Side-chain substitutions in a minibinder against a VapC family toxin

The starting design was a 75-residue helical minibinder set against a type II toxin-antitoxin system VapC family toxin from Deinococci, with its second helix supplying most of the interface. All structures and effects on binding described here came from computational prediction, not from experiment.

Target: MKVLLDTSTLVAAFLTGHPEHEPAFAWLEAILEGEHQGLVSTHTLAELYAVLTRIPSHPALTPDLALRLVEENLRTFTPIPLGPEDYWEALRRLTALGLGGGVVYDALIAQAALKGRADLLLTLNPKDFLRLGEDIAAKVHTPRGKPPT

Starting design: MESKRTKLVKFLKEILKEQGRDPSEFDQLFIVAWILIRLAKRGGVDEELLRKLRKILKENYGFTDEDIEKIMNIR

A model of the two together, with the target as the first chain:
Amino acid sequence: MKVLLDTSTLVAAFLTGHPEHEPAFAWLEAILEGEHQGLVSTHTLAELYAVLTRIPSHPALTPDLALRLVEENLRTFTPIPLGPEDYWEALRRLTALGLGGGVVYDALIAQAALKGRADLLLTLNPKDFLRLGEDIAAKVHTPRGKPPT
Amino acid sequence: MESKRTKLVKFLKEILKEQGRDPSEFDQLFIVAWILIRLAKRGGVDEELLRKLRKILKENYGFTDEDIEKIMNIR
Repeated sequence: MKVLLDTSTLVAAFLTGHPEHEPAFAWLEAILEGEHQGLVSTHTLAELYAVLTRIPSHPALTPDLALRLVEENLRTFTPIPLGPEDYWEALRRLTALGLGGGVVYDALIAQAALKGRADLLLTLNPKDFLRLGEDIAAKVHTPRGKPPT
Repeated sequence: MESKRTKLVKFLKEILKEQGRDPSEFDQLFIVAWILIRLAKRGGVDEELLRKLRKILKENYGFTDEDIEKIMNIR
């Protein structure tokens, strides 16, 4: 399958103390082993770096280690670039739904899932995506247990 | 078959326990060790990053070169 991972899923996969670490990491590992094709929004690369450099760990994760974590674990992922038309499309989607505020960043990830023709959009925040329309809602999946083979 | 994550977590927990370290250090240790595994599997020539990761494991976590080789060969 083509599986797009959002920021929440990737953060959980990297942090052993996260309550959802095991199911998220199982998906990352399955993708890295070639069982599924991983997709990632180019926007998610920036979000992931921002989150990883702010994690309260000891010692703190340095900027260069955060970059290397992203690079090495997303090497086999297909990055889905978001150009100007993708931003306009995300905004048009939100206005048609009467939604605003920070949800725009979820709409960009959802746009990447549509553009990449993802079979699944993996997220730990399914409610944030389920409200973005039926085409998005049909792709939403929360990691639970082992990935399908 | 036991996953790479499970093998790595077991190995790292064993080392931290032997050293009497706080489990709160585990996330950074896991991240560093996991990057090392990914780099080793890639077969890359990023010797600067490899040297940096090995230095962190040895100096901050007391790993031996043998311990690091065990990590790099987890399958």

Binder helix 2 ran from the target loops around T16 and P59, across target F25 and L69, to target L32 and R75. Helix 1 met target H21, E22, F25 and E33, and helix 3 lay beside target D64 and R68. Below, target residues are marked as such, and all others belong to the binder. Each trial modified the incumbent, the best design up to that point, and was compared with it.

Trial 1. S3Y and K52H replaced a serine that grazed target E29 and a lysine salt-bridged to target D64. Predicted binding was weaker, and neither was kept. The complex could not be placed reliably, so no contacts explain the result.

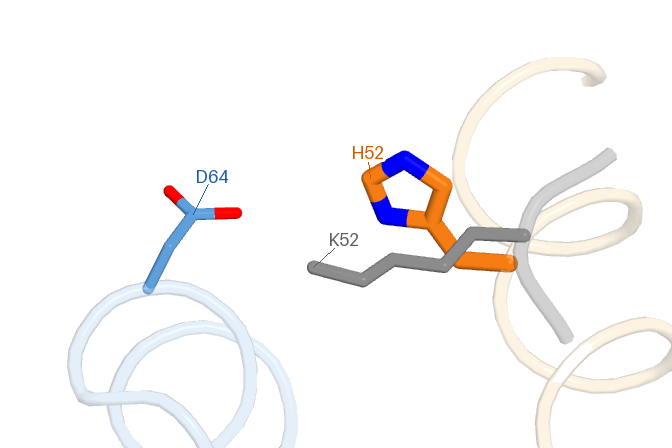
K52H with target D64; in all close-ups the old side chain is gray, the new one orange and target residues blue. Here and below, any dashes link polar atoms that lie close in one sampled model; the text follows the consensus of the predictions, so the two can differ.

Trial 2. D27Q, Q28T and I31Q altered helix 2. D27 had touched target L15 and hydrogen-bonded to target T16 and G17, while Q28 and I31 rested against target P59 and L69, respectively. Predicted binding became stronger, giving a new incumbent. Q27 bonded to target T16 and the target F14 backbone, T28 to target S57 and the target P59 backbone, and Q31 to the target F14 backbone. This wider hydrogen-bond network probably helped, though no single substitution could be credited.

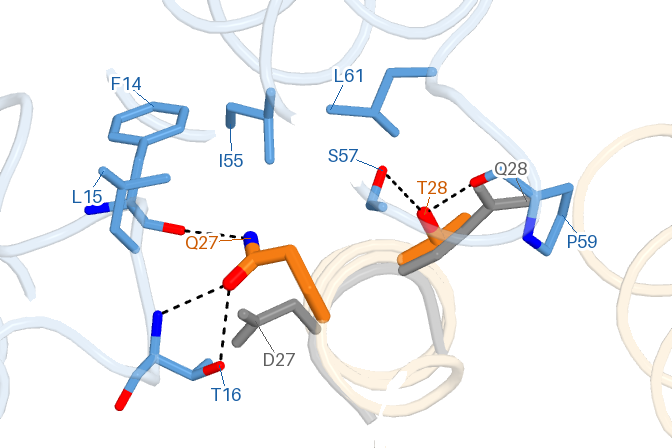
D27Q and Q28T with target F14, L15, T16, I55, S57, P59 and L61.

Trial 3. S3G was paired with R38K. S3 only brushed target E29, whereas R38 lay against target L32, hydrogen-bonded to its backbone and formed a salt bridge with target E33. The pair made predicted binding much weaker and was discarded. G3 had no consistent contact, K38 scarcely reached target L32, and W34 lost its bond to target N73. Retaining the positive charge apparently did not replace arginine's reach and hydrogen bonding.

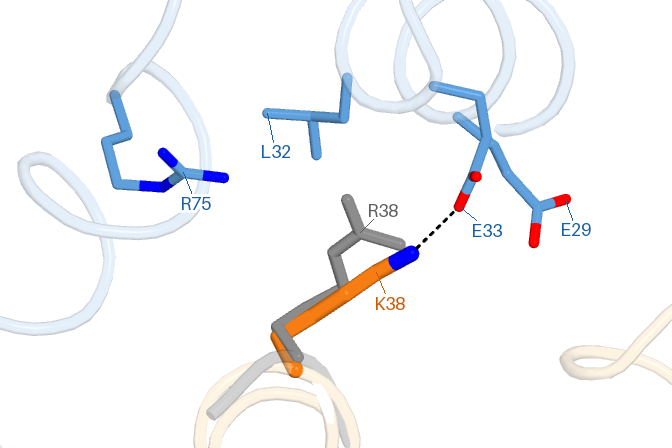
R38K with target E29, L32, E33 and R75.

Trial 4. Q31H, R38E and L49M changed residues that contacted target F14 and L69, target L32 and E33, and target R68 and E72, respectively. The incumbent stayed, as predicted binding was weaker. H31 preserved the backbone bond, but E38 turned to a salt bridge with target R75, M49 touched only target R68, and T28 lost its bond to target S57. The new ion pair seemingly did not repay these losses.

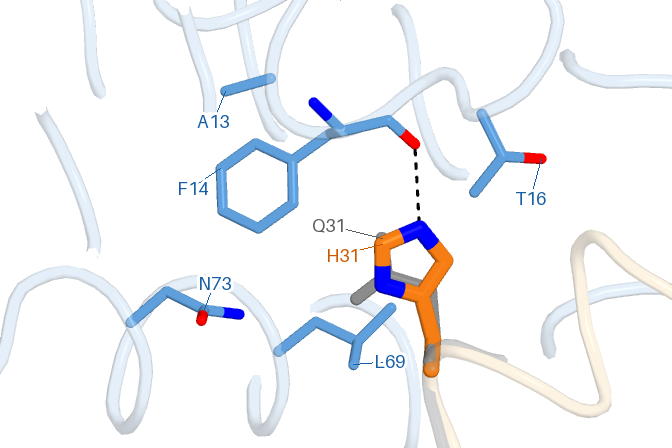
Q31H with target A13, F14, T16, L69 and N73.

Trial 5. K4L, R5Y, R38I and N60E were introduced together. K4 and R38 had formed salt bridges with target E33, R5 had paired with target E22 and bonded to target H21, and N60 had skimmed target P59. Predicted binding was stronger, and all four were carried forward. Y5 kept the bond to target H21 and lay against target H21, E22 and F25. I38 nestled against target L32 and N73, E60 met target P59, and L4 just reached target E29. Close packing may have been worth more than the exposed salt bridges it displaced.

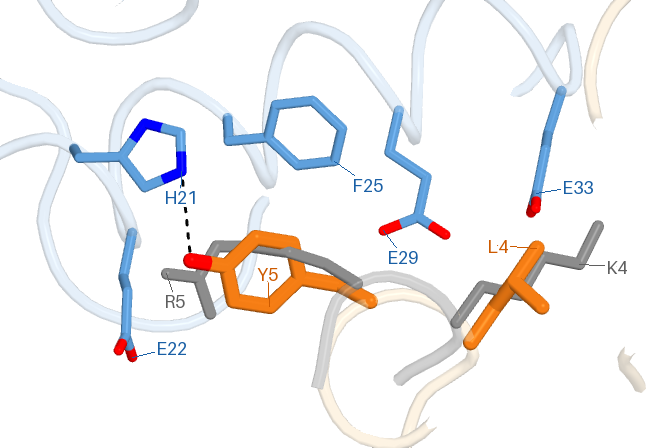
R5Y and K4L with target H21, E22, F25, E29 and E33.

Trial 6. P23D and I37V changed helix 2 residues with no lasting target contact. Stronger predicted binding made this the incumbent. Neither new residue engaged the target, but L4 and Y5 gained backbone hydrogen bonds with target E29, and Y61 bonded to the target H58 backbone. The effect was presumably indirect, perhaps a shift in how the helices sat.

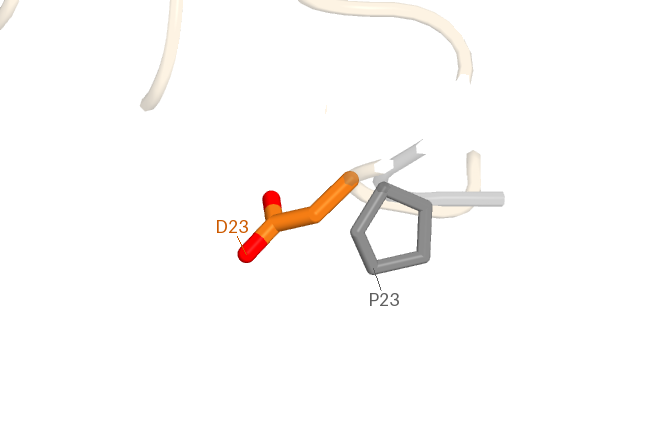
P23D, with no target residue near enough to be drawn.

Trial 7. L39K and L49W replaced a leucine at the fringe of target E72 and another lying against target R68 and E72. Predicted binding came out weaker, and both were dropped. K39 paired with target E72 but approached the like-charged target R75, while R42 lost its contacts with both. W49 touched target L65 and R68. The lysine may merely have displaced an existing salt bridge.

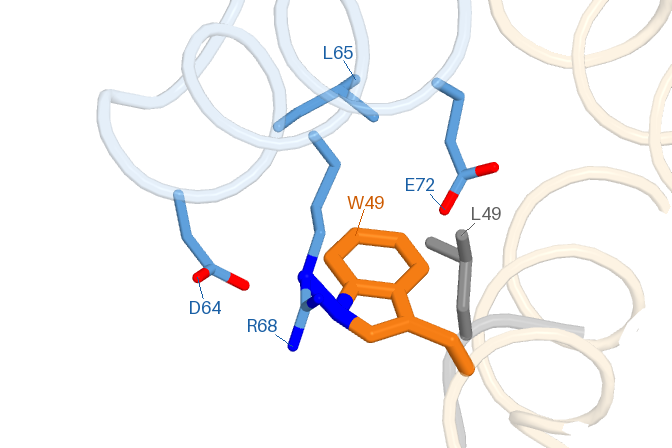
L49W with target D64, L65, R68 and E72.

Trial 8. Q27E was combined with A33G. Q27 had bonded to target T16 and the target F14 backbone, and A33 had no regular contact. The result was weaker predicted binding, so the incumbent remained. E27 held target T16 but lost target F14, plausibly because a carboxylate cannot donate a hydrogen bond to a backbone carbonyl. G33, still without contacts, may also have destabilized the helix.

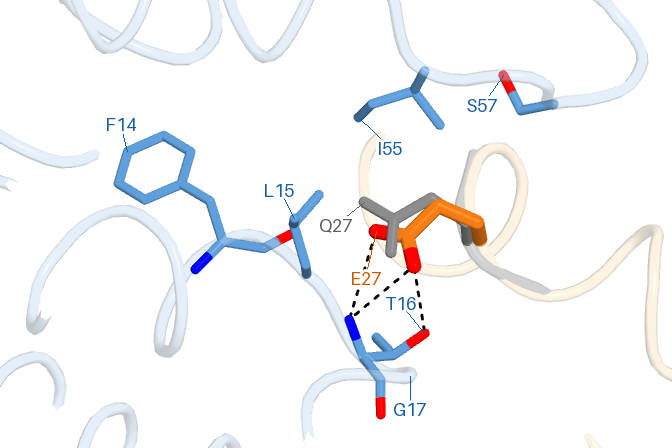
Q27E with target F14, L15, T16, G17, I55 and S57.

Trial 9. Q27D, W34R and L39V altered the same glutamine, a tryptophan spanning target F25, E29 and L32 and bonded to target N73, and the leucine near target E72. Predicted binding was far weaker, and the set was rejected. D27 retained only target T16, R34 kept target F25 and N73 but lost target E29 and L32, and V39 remained peripheral. Reduced coverage at both 27 and 34 was a likely cause.

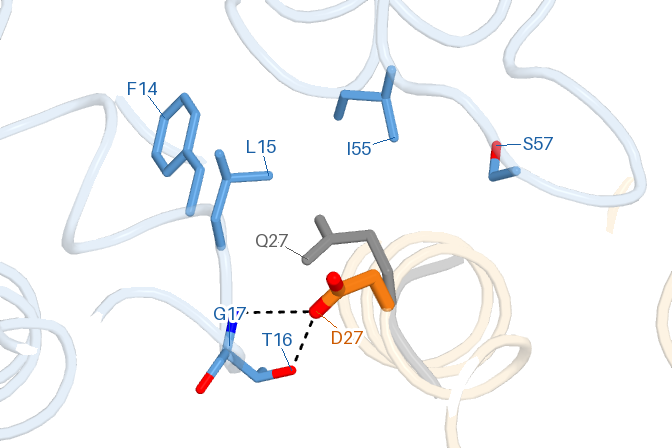
Q27D with target F14, L15, T16, G17, I55 and S57.

Trial 10. Y5M and T28V replaced the residues bonded to target H21 and to target S57 and P59, respectively. Predicted binding was markedly weaker, and neither was retained. M5 still touched target E22 and F25, and V28 touched target P59 and L61, but those hydrogen bonds were gone. Because valine resembles threonine in shape, and both substitutions removed a hydroxyl, lost polar contacts seemed the likeliest explanation.

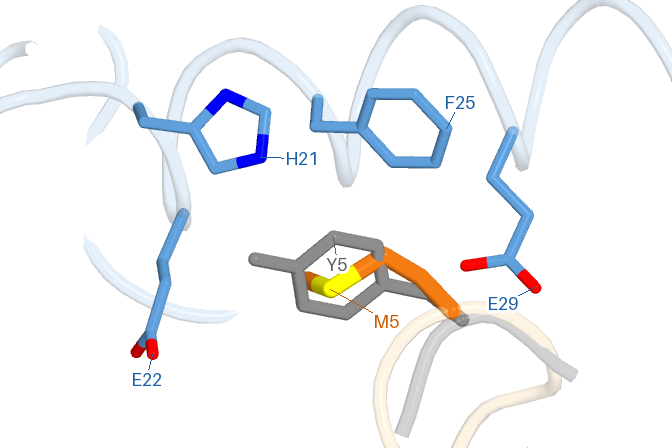
Y5M with target H21, E22, F25 and E29.

Trial 11. V32T and I38R changed a valine in marginal contact with target L65 and the isoleucine against target L32 and N73. With predicted binding weaker, the incumbent stood. T32 had no persistent contact, and R38 regained the salt bridge to target E33 but did not touch target N73. As in trial 5, a compact hydrophobic residue appeared to suit position 38, although T32 may have contributed.

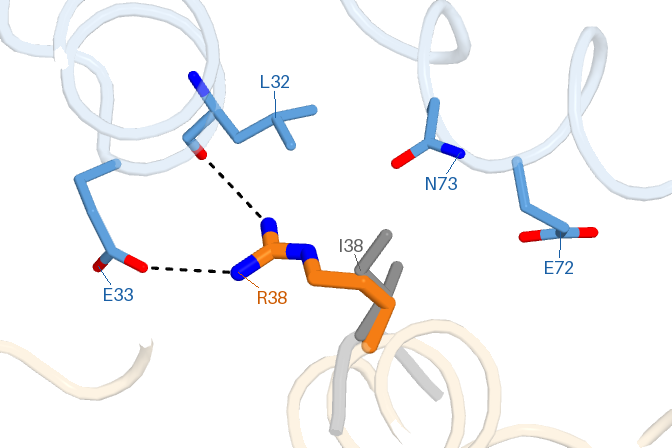
I38R with target L32, E33, E72 and N73.

Trial 12. Q31L and Y61F replaced residues that bonded to the backbones of target F14 and H58 and touched target L69 and P59, respectively. The variant showed stronger predicted binding and became the incumbent. Both hydrogen bonds disappeared, but L31 fitted against target F14 and L69, and F61 stayed against target P59. Leucine probably matched its hydrophobic surroundings better than an amide did, though its effect was not isolated.

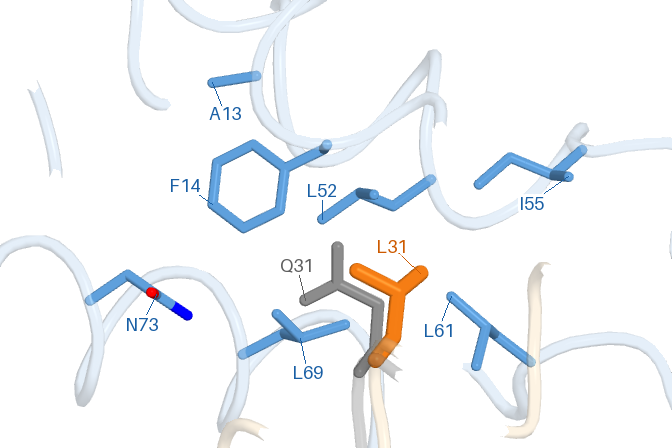
Q31L with target A13, F14, L52, I55, L61, L69 and N73.

Trial 13. Y5R and K52E changed the tyrosine against target H21, E22 and F25 and the lysine paired with target D64. Predicted binding was essentially unchanged, and the incumbent was kept. R5 preserved the bond to target H21 and added a salt bridge with target E22, while E52 sat near the like-charged target D64. Either both substitutions were tolerated or their effects cancelled.

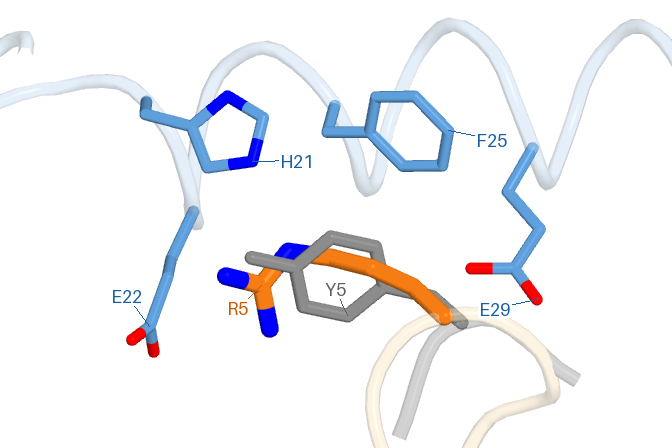
Y5R with target H21, E22, F25 and E29.

Trial 14. F26L, L31Q and L49I altered residues resting against target T16, target F14 and L69, and target R68 and E72, respectively. Much weaker predicted binding ruled them out. L26 hardly reached target T16, Q31 traded packing against target F14 for the backbone bond, and I49 lost target E72. D46 also lost its salt bridge with target R68. Looser packing at several sites probably added up.

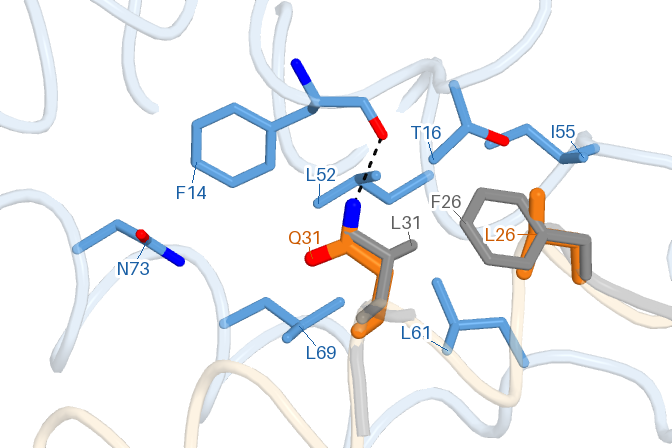
L31Q and F26L with target F14, T16, L52, I55, L61, L69 and N73.

Trial 15. Y5F, L49Q and K52I replaced the residues contacting target H21, E22 and F25, target R68 and E72, and target D64, respectively. Predicted binding was substantially weaker, and none was adopted. F5 kept its packing but lost the bonds with target H21 and E29. Q49 bonded to target E72, while the salt bridges from positions 46 and 52 vanished. Together with trials 10 and 13, this suggested that position 5 needed to hydrogen-bond to target H21.

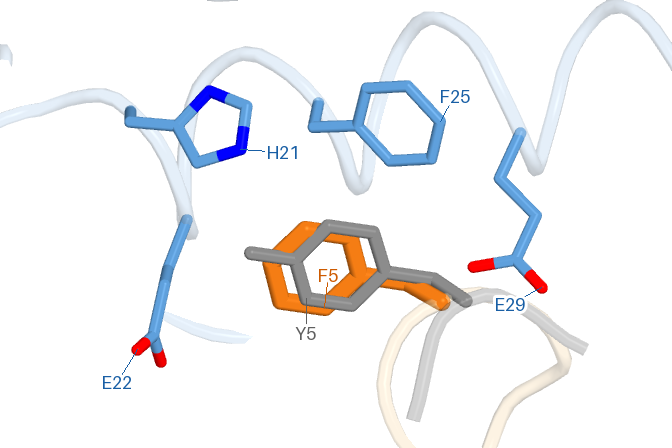
Y5F with target H21, E22, F25 and E29.

Trial 16. W34Y and E60Q changed the tryptophan bonded to target N73 and the glutamate against target P59. The incumbent held, because predicted binding was weaker. Y34 covered target F25 and L32 but lost target E29 and N73, Q60 only grazed target P59, and helix 1 lost its backbone bonds with target E29. The indole probably combined breadth and a well-placed donor in a way tyrosine could not.

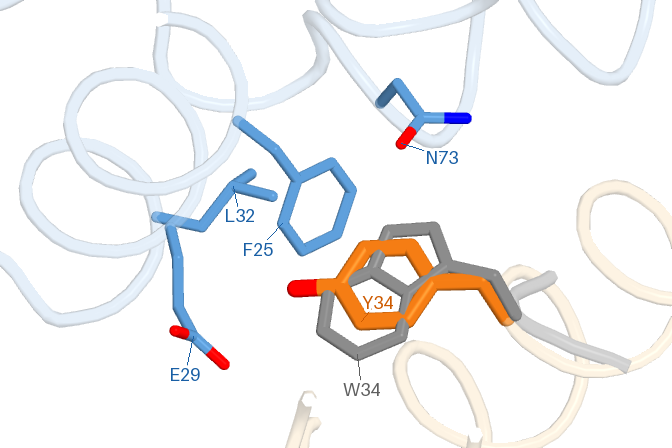
W34Y with target F25, E29, L32 and N73.

Trial 17. F26H and L49A replaced the phenylalanine against target T16 and the leucine against target R68 and E72. Predicted binding was far weaker, and both were set aside. H26 still met target T16, but A49 lost target E72, and K52 lost its salt bridge with target D64. The small alanine may have left helix 3 poorly supported, although the more polar H26 could have shared the cost.

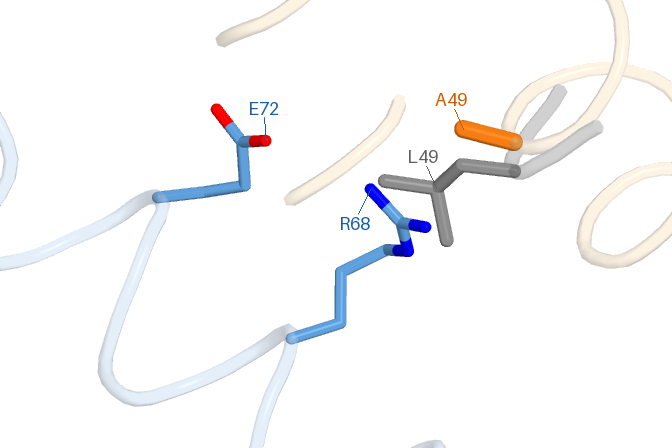
L49A with target R68 and E72.

The best design overall came from trial 12. Its interface was modelled confidently, and its predicted binding was far stronger than that of the starting design.

Final design: MESLYTKLVKFLKEILKEQGRDDSEFQTLFLVAWILVILAKRGGVDEELLRKLRKILKEEFGFTDEDIEKIMNIR

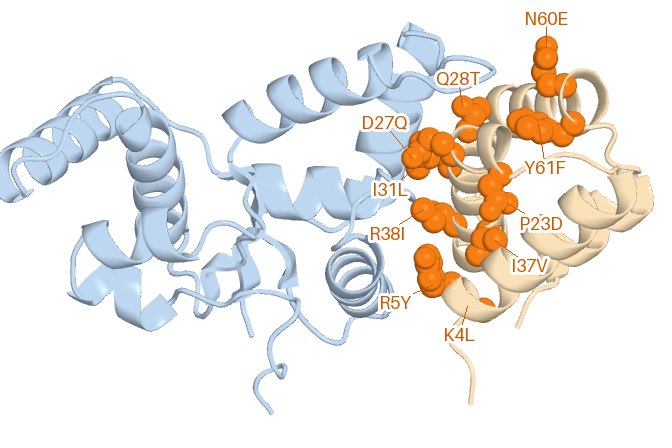
The whole final complex, with the target pale blue, the binder pale orange and side chains differing from the start as orange spheres.

Although substitutions were always tested in groups, the predictions favored a hydrophobic face on helix 2: phenylalanine at 26 against target T16, leucine at 31 against target F14 and L69, tryptophan at 34 spanning target F25, L32 and N73, and isoleucine at 38 beside target L32. F30 and I35 completed this face but were never varied. Around it, they favored hydrogen-bonding side chains: tyrosine or arginine at 5 for target H21, glutamine at 27 for target F14 and T16, and threonine at 28 for target S57 and P59. Leucine suited position 49, against target R68 and E72, where every replacement belonged to a variant with weaker predicted binding. The predictions argued against acidic residues at 27, removing the hydrogen-bonding groups at 5 and 28, shrinking the aromatics at 26 and 34, and giving up close packing to gain a salt bridge.